The target is the RlpA-like protein double-psi beta-barrel domain-containing protein of Tieghemiomyces parasiticus, possibly a single domain of it. Its site consists mostly of loops, with a few strand and helix residues.

Target sequence: MTSILTPPIVAATKTVPAFRQEDHVMVGSCNIRCEPGSLWISLGSAEMQNPPNPNSNPKCGKLATVTFDGGPPLNLTITDTCDDCGHNGYAVAVSGAAAKALGPKFMALDRPDITYSINS

The binder is an antibody Fv that starts as: VH: QVQLQESGPGLVAPSQSLSITCTVSGFSLTSYIVNWVRQPPGKGLEWLGMILSSGSTYYNSALKSRLSISKDNSKSQVFLKMNSLHTDDTARYYCARGISVSSDYWGQGTTLTVSS VL: DIVLTQSPASLSASVGETVTITCRASGNIYGKVAWYQQKQGKSPQLLVYYRSKLADGVPSRFSGSGSGTQYSLKINSLQPDDFGSYYCQHFQRDPNTFGGGTKLEIK

Here is the predicted structure of the unmutated complex.
Amino acid sequence: MTSILTPPIVAATKTVPAFRQEDHVMVGSCNIRCEPGSLWISLGSAEMQNPPNPNSNPKCGKLATVTFDGGPPLNLTITDTCDDCGHNGYAVAVSGAAAKALGPKFMALDRPDITYSINS
Amino acid sequence: QVQLQESGPGLVAPSQSLSITCTVSGFSLTSYIVNWVRQPPGKGLEWLGMILSSGSTYYNSALKSRLSISKDNSKSQVFLKMNSLHTDDTARYYCARGISVSSDYWGQGTTLTVSS
Amino acid sequence: DIVLTQSPASLSASVGETVTITCRASGNIYGKVAWYQQKQGKSPQLLVYYRSKLADGVPSRFSGSGSGTQYSLKINSLQPDDFGSYYCQHFQRDPNTFGGGTKLEIK
């Protein structure tokens, strides 16, 4: 009897520009309430590939692990889609609290590059 | 086909309460947002609030103390209640299906007149 | 709250002309704008969502564009059926406010 093992899921990483957003109560494309101070990420449209009802996207509610400038990883909840972020649909936006957690160097730059991978 | 239909009292006295029912068909309330929007005569659109597929509710902050939105998924109905009516609450009230970035299907609306 | 300012408030144009209606947001809305047409006595109808995506059945002479705080709805080759009011709405945060509207009258 041979068993078929799924290969290990290797998280693909991408380095992309990141926008900062203000902290407000919002509901993004995932139909998940985001409170001020919460750690969320809005992924680009090319990454999200939303179905006709974006609330049904399987990425909704999962974590993305983000690093900036070789710093410690930060886990952000995928809650939204940024269709207008650019970089061929892969640039992202992060919550204000996430931007602060990435540190003062991140906060001092306009659209700094971050590296992210999506957790299964 | 996707349809929404509002049903309300038509005429209500000031200080009373409004109750409007939105009956939907062609989609499940467990998969879509429903928005409430009103339009006073000759004026623009005003977002009142929404109920998410999960049942969580959000309201226009200026009206939040007077609004309540609820739903019954099994009956395909969404309910808008508004307390302490004023004459300037006179408007056409709409329910609309939402997908977080649009309100893609609208009911025909129901007119509420608040008058002594 | 994000305030949407539409301009112009009213507009007269002839059949066959091209018109542009603008929606200016008081803060960045990241393309999360929808446009609606409302004919006299009727419910609003979705034309464009997420800045530039056409709703089903909407003719390609309608188009949306913009970024940041500045967004536009363009109508090429106006038809008699295009008169009415137009509204923008944002979905960046609660409340999902509407613009004040633009009334399009055919000359």

Numbering is sequential along each chain. All structures and binding effects here come from computational prediction, with nothing measured in a laboratory.

## Trial 1

What does heavy-chain I99N do in CDR-H3? Computed binding goes down from the starting design. Ile99 rests against target Pro54, while the variant has no reliable modelled placement, so its contacts are unknown.

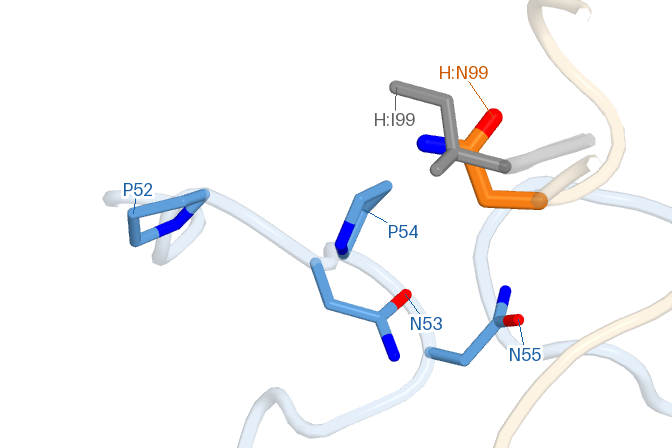
Heavy-chain I99N near target Pro54 and Asn55, with the old side chain gray, the new one orange and target residues blue. In every panel, a dashed line is a polar contact in that particular model; the text follows the consensus of the predictions, so the two can differ.

## Trial 2

How does heavy-chain L52V fare in CDR-H2? Predicted binding is weaker. Leu52 lies against target Val27, which the shorter valine may struggle to reach, though no dependable pose confirms this.

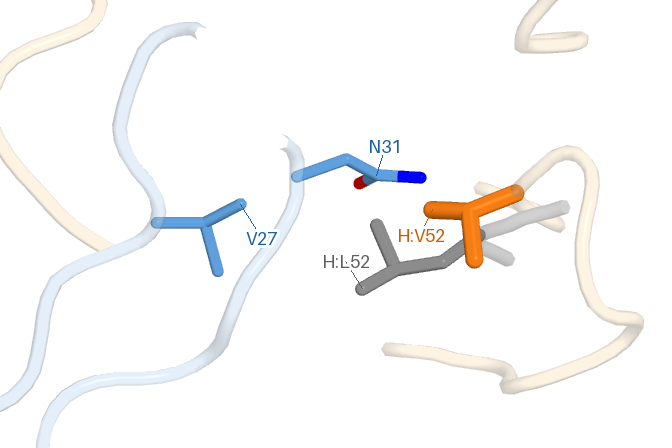
Heavy-chain L52V near target Val27 and Asn31.

## Trial 3

What if heavy-chain S53R and I99T come together? Predicted affinity decreases sharply. Ser53 hydrogen-bonds to target Asn31, and Ile99 meets target Pro54. The variant's placement is uncertain, and neither substitution can be blamed alone.

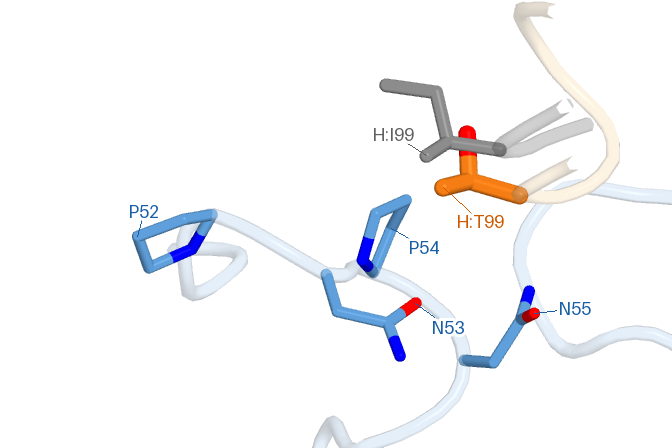
Heavy-chain I99T near target Pro54 and Asn55.

## Trial 4

What follows from heavy-chain S100G with light-chain D94V? Computed binding goes up greatly, and this pair replaces the start as the running best.

Heavy-chain Gly100 gives up serine's hydrogen bonds to target Gly28 and Asn55. Beside it, Val101 gains contact with target Val27 and Gly28, while Ile99 eases off target Pro54. In CDR-L3, Asp94 only grazes target Val25, whereas Val94 nestles against it and forms a backbone-to-backbone hydrogen bond. Both a more flexible loop and a better hydrophobic match may contribute.

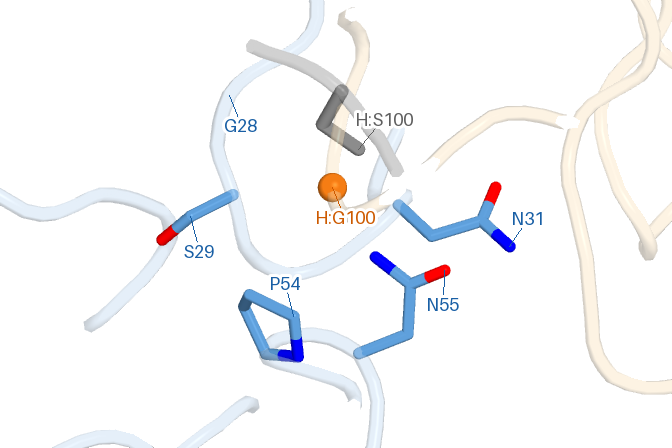
Heavy-chain S100G near target Gly28, Ser29 and Asn55.

## Trial 5

Does heavy-chain I33L matter in CDR-H1? It is inferior to the running best by the computed score. Both isomers contact target Asn31, but heavy-chain Val101 trades target Val27 and Gly28 for Ser29. The position seems sensitive to side-chain shape.

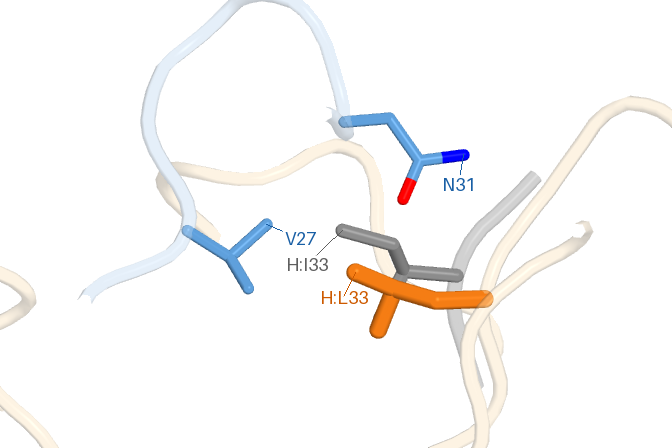
Heavy-chain I33L near target Val27 and Asn31.

## Trial 6

What happens with heavy-chain L52W? It is predicted to be very harmful. Leu52 fits against target Val27 and Arg33. Tryptophan may be too bulky there, although the variant yields no trustworthy pose.

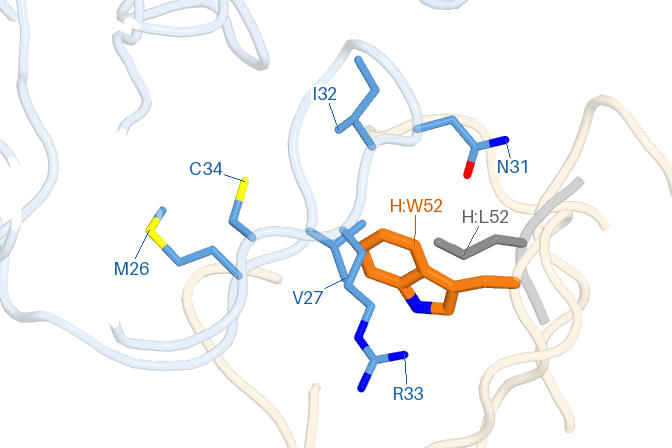
Heavy-chain L52W near target Val27 and Arg33.

## Trial 7

How does light-chain V94T compare? Predicted affinity decreases. Threonine keeps the backbone hydrogen bond with target Val25 but loses the packing against it. Because a hydroxyl replaces a methyl, the nonpolar contact itself appears valuable.

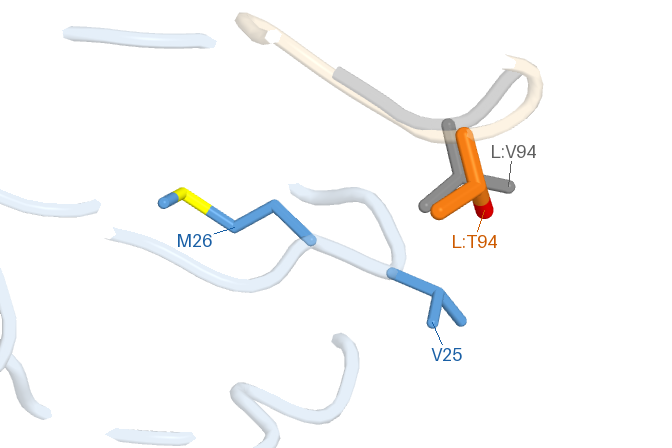
Light-chain V94T near target Val25 and Met26.

## Trial 8

What does light-chain Q92L bring to CDR-L3? Computed binding goes down. Gln92 hydrogen-bonds to target Gln21 and, through its backbone, to target His24. Leucine merely brushes target Gln21 and Met26, suggesting that this spot needs the polar amide.

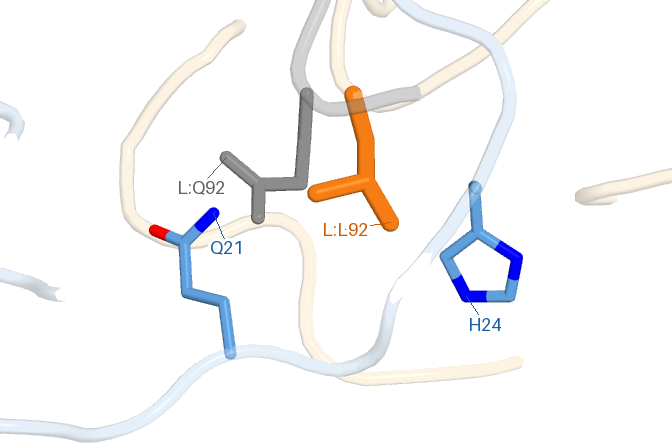
Light-chain Q92L near target Gln21 and His24.

## Trial 9

And light-chain Y30S, in CDR-L1? Predicted binding is weaker. The tyrosine ring spans target Phe19, Gln21 and Cys82, while serine only skims target Asp84. Light-chain Gln92 also loses its bond to target Gln21, so the ring may support neighboring contacts.

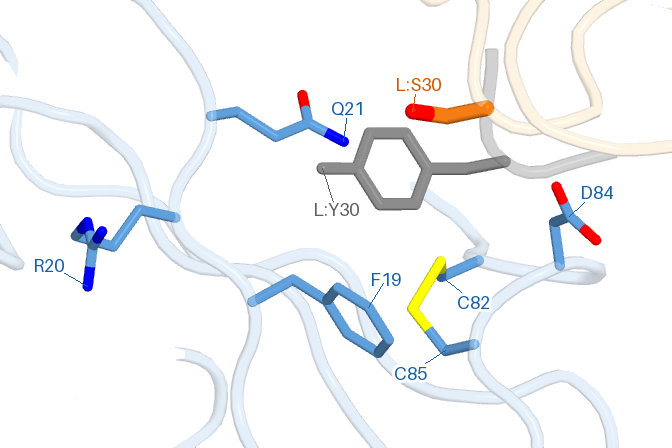
Light-chain Y30S near target Phe19, Gln21 and Cys82.

## Trial 10

What comes of heavy-chain G100N with light-chain G31S? The pair is far inferior by the computed score. Where both glycines make little contact, Asn100 presses on target Gly28 and Ser29, and Ser31 hydrogen-bonds to target Asp84. Heavy-chain Val101 leaves target Val27 and Gly28, but other bonds appear. The contacts do not readily explain the drop or single out either substitution.

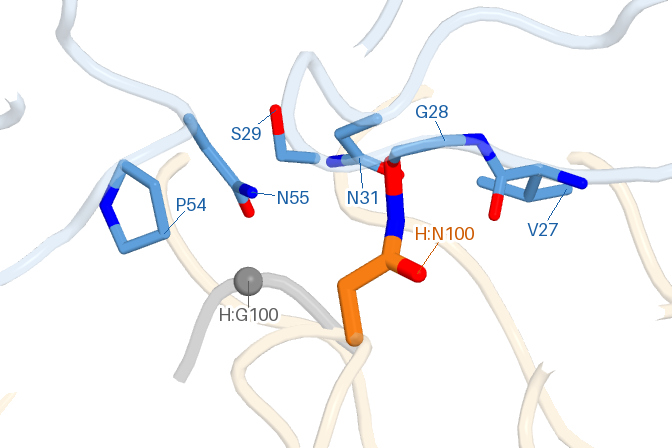
Heavy-chain G100N near target Gly28 and Ser29.

## Trial 11

What does heavy-chain I99N do in the present running best? Predicted affinity increases, and the substitution is carried forward. Ile99 by now hardly reaches target Pro54, whereas Asn99 lies against it and bonds through its backbone to target Asn55. Light-chain Lys53 also gains a salt bridge with target Asp83.

The same substitution is predicted to be harmful in the starting design. Perhaps the adjacent heavy-chain Gly100 now lets the loop accommodate asparagine.

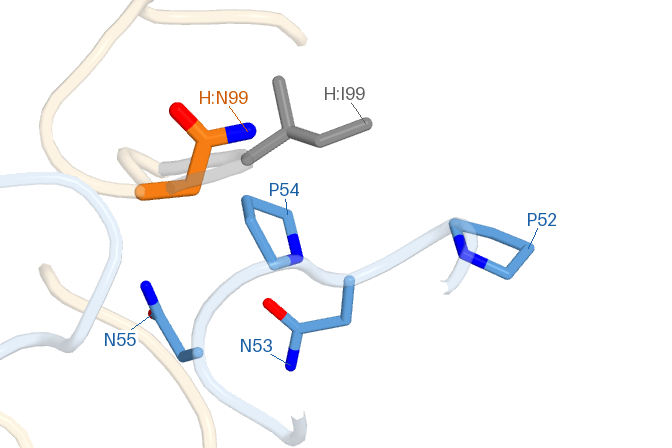
Heavy-chain I99N near target Pro54 and Asn55.

## Trial 12

How do heavy-chain I33V and light-chain K32N fare together? Predicted binding is much weaker. Ile33 contacts target Asn31, and Lys32 forms a salt bridge with target Asp80 that neutral asparagine cannot make. The variant cannot be placed reliably, and either change could be responsible.

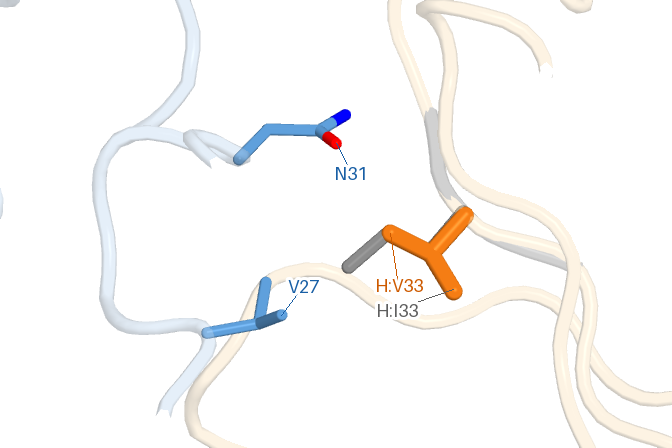
Heavy-chain I33V, laid onto the earlier design's pose, near target Val27 and Asn31.

## Trial 13

What is the effect of heavy-chain Y32Q? Computed binding goes down steeply. Tyr32 leans on target Asn53, which glutamine scarcely touches. Backbone hydrogen bonds from heavy-chain Ser31 and Ser53 to the target also vanish, so the ring may help seat these loops.

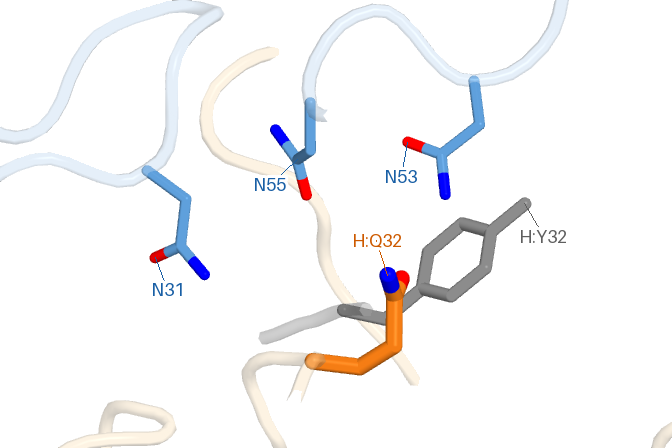
Heavy-chain Y32Q near target Asn31, Asn53 and Asn55.

## Trial 14

What about heavy-chain L52R? Predicted affinity decreases greatly. Leucine's nonpolar contact with target Val27 and Arg33 gives way to an uncertain pose. A long, positive side chain plausibly suits neither neighbor.

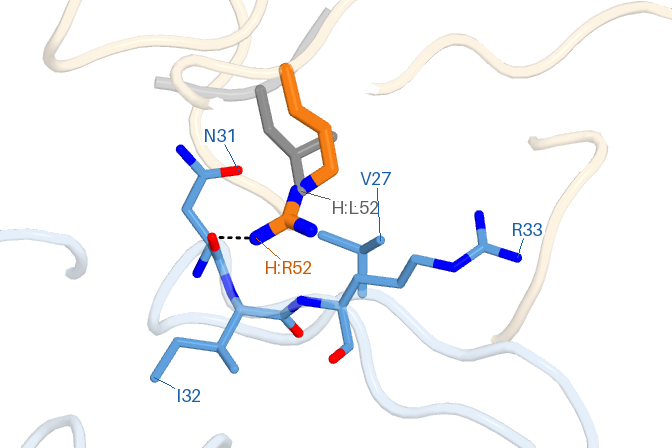
Heavy-chain L52R near target Val27 and Arg33.

## Trial 15

How does light-chain G31R affect the design? Predicted binding is stronger, making this the running best. Gly31 has no consistent target contact, while Arg31 lies along target Asp84 and hydrogen-bonds to the backbones of target Asp83 and Asp84. Its reach and hydrogen-bond donors probably suit this acidic loop.

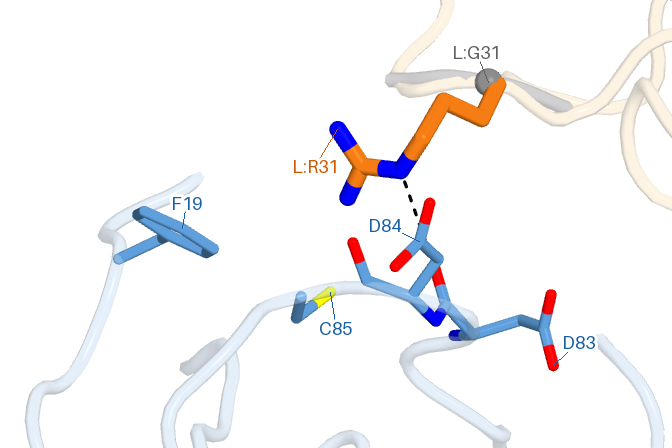
Light-chain G31R near target Asp83 and Asp84.

## Trial 16

Where does heavy-chain I33T lead? It is predicted to be very harmful. Threonine exchanges packing against target Asn31 for a hydrogen bond, while heavy-chain Leu52, Ser53 and Tyr58 each lose an interaction. The new bond apparently cannot replace isoleucine's fit.

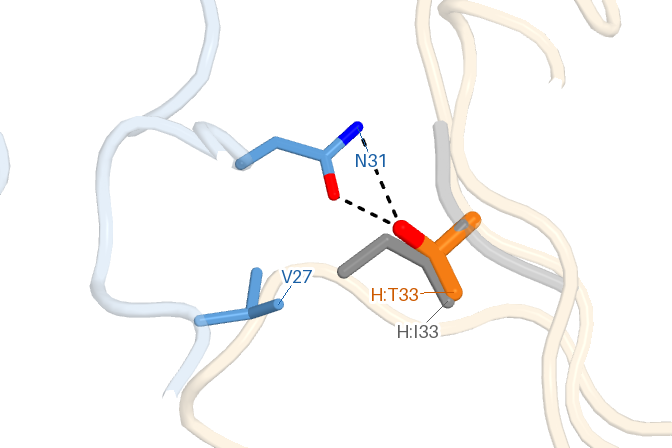
Heavy-chain I33T near target Val27 and Asn31.

## Trial 17

What happens with light-chain R31H? Computed binding is about unchanged, and Arg31 stays. Histidine retains the packing against target Asp84 and the bond to target Asp83's backbone. Since histidine is mostly neutral, a full positive charge may be unnecessary.

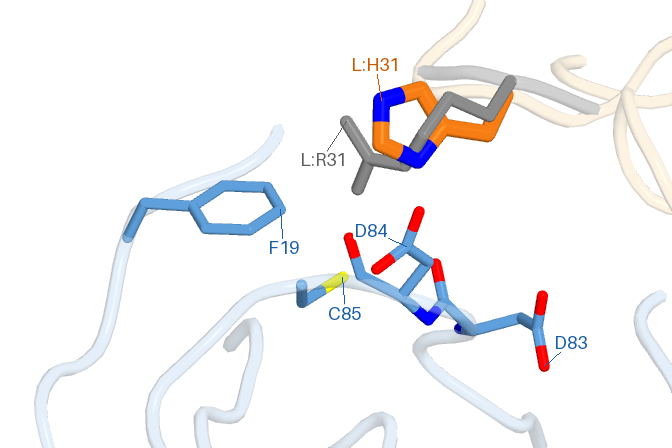
Light-chain R31H near target Asp83 and Asp84.

## The resulting design

The overall best carries heavy-chain I99N and S100G with light-chain G31R and D94V. Its predicted binding is far stronger than the start's, and its interface is modelled with confidence.

Final sequence: VH: QVQLQESGPGLVAPSQSLSITCTVSGFSLTSYIVNWVRQPPGKGLEWLGMILSSGSTYYNSALKSRLSISKDNSKSQVFLKMNSLHTDDTARYYCARGNGVSSDYWGQGTTLTVSS VL: DIVLTQSPASLSASVGETVTITCRASGNIYRKVAWYQQKQGKSPQLLVYYRSKLADGVPSRFSGSGSGTQYSLKINSLQPDDFGSYYCQHFQRVPNTFGGGTKLEIK

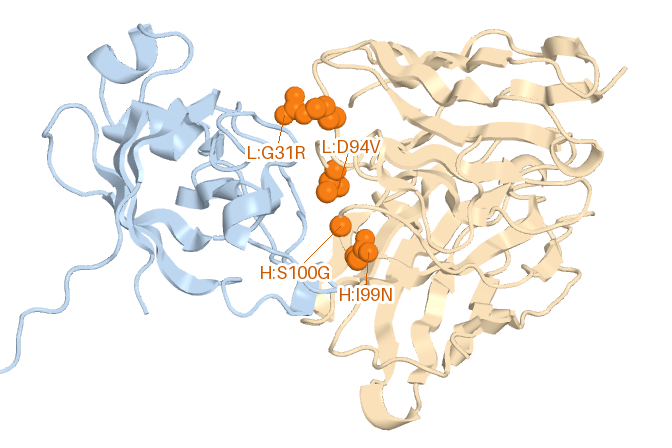
The final complex, with the target pale blue, the binder pale orange and side chains that differ from the start as orange spheres.

In the heavy chain, the predictions favor an aromatic Tyr32 against target Asn53 and closely fitted aliphatic residues: Ile33 on target Asn31, and Leu52 on target Val27 and Arg33. Asn99 suits target Pro54 and Asn55, but its advantage appears only with heavy-chain Gly100 and light-chain Val94 present.

In the light chain, they favor aromatic Tyr30 and polar Gln92 at target Gln21, and nonpolar Val94 at target Val25. Light-chain Lys32, Lys53 and Arg51 pair with target Asp80, Asp83 and Asp84, respectively, while arginine or histidine at light-chain position 31 bonds to the nearby target backbone.

The predictions argue against reshaping heavy-chain Ile33 or Leu52, removing the rings of heavy-chain Tyr32 or light-chain Tyr30, and switching polarity at light-chain Gln92 or Val94.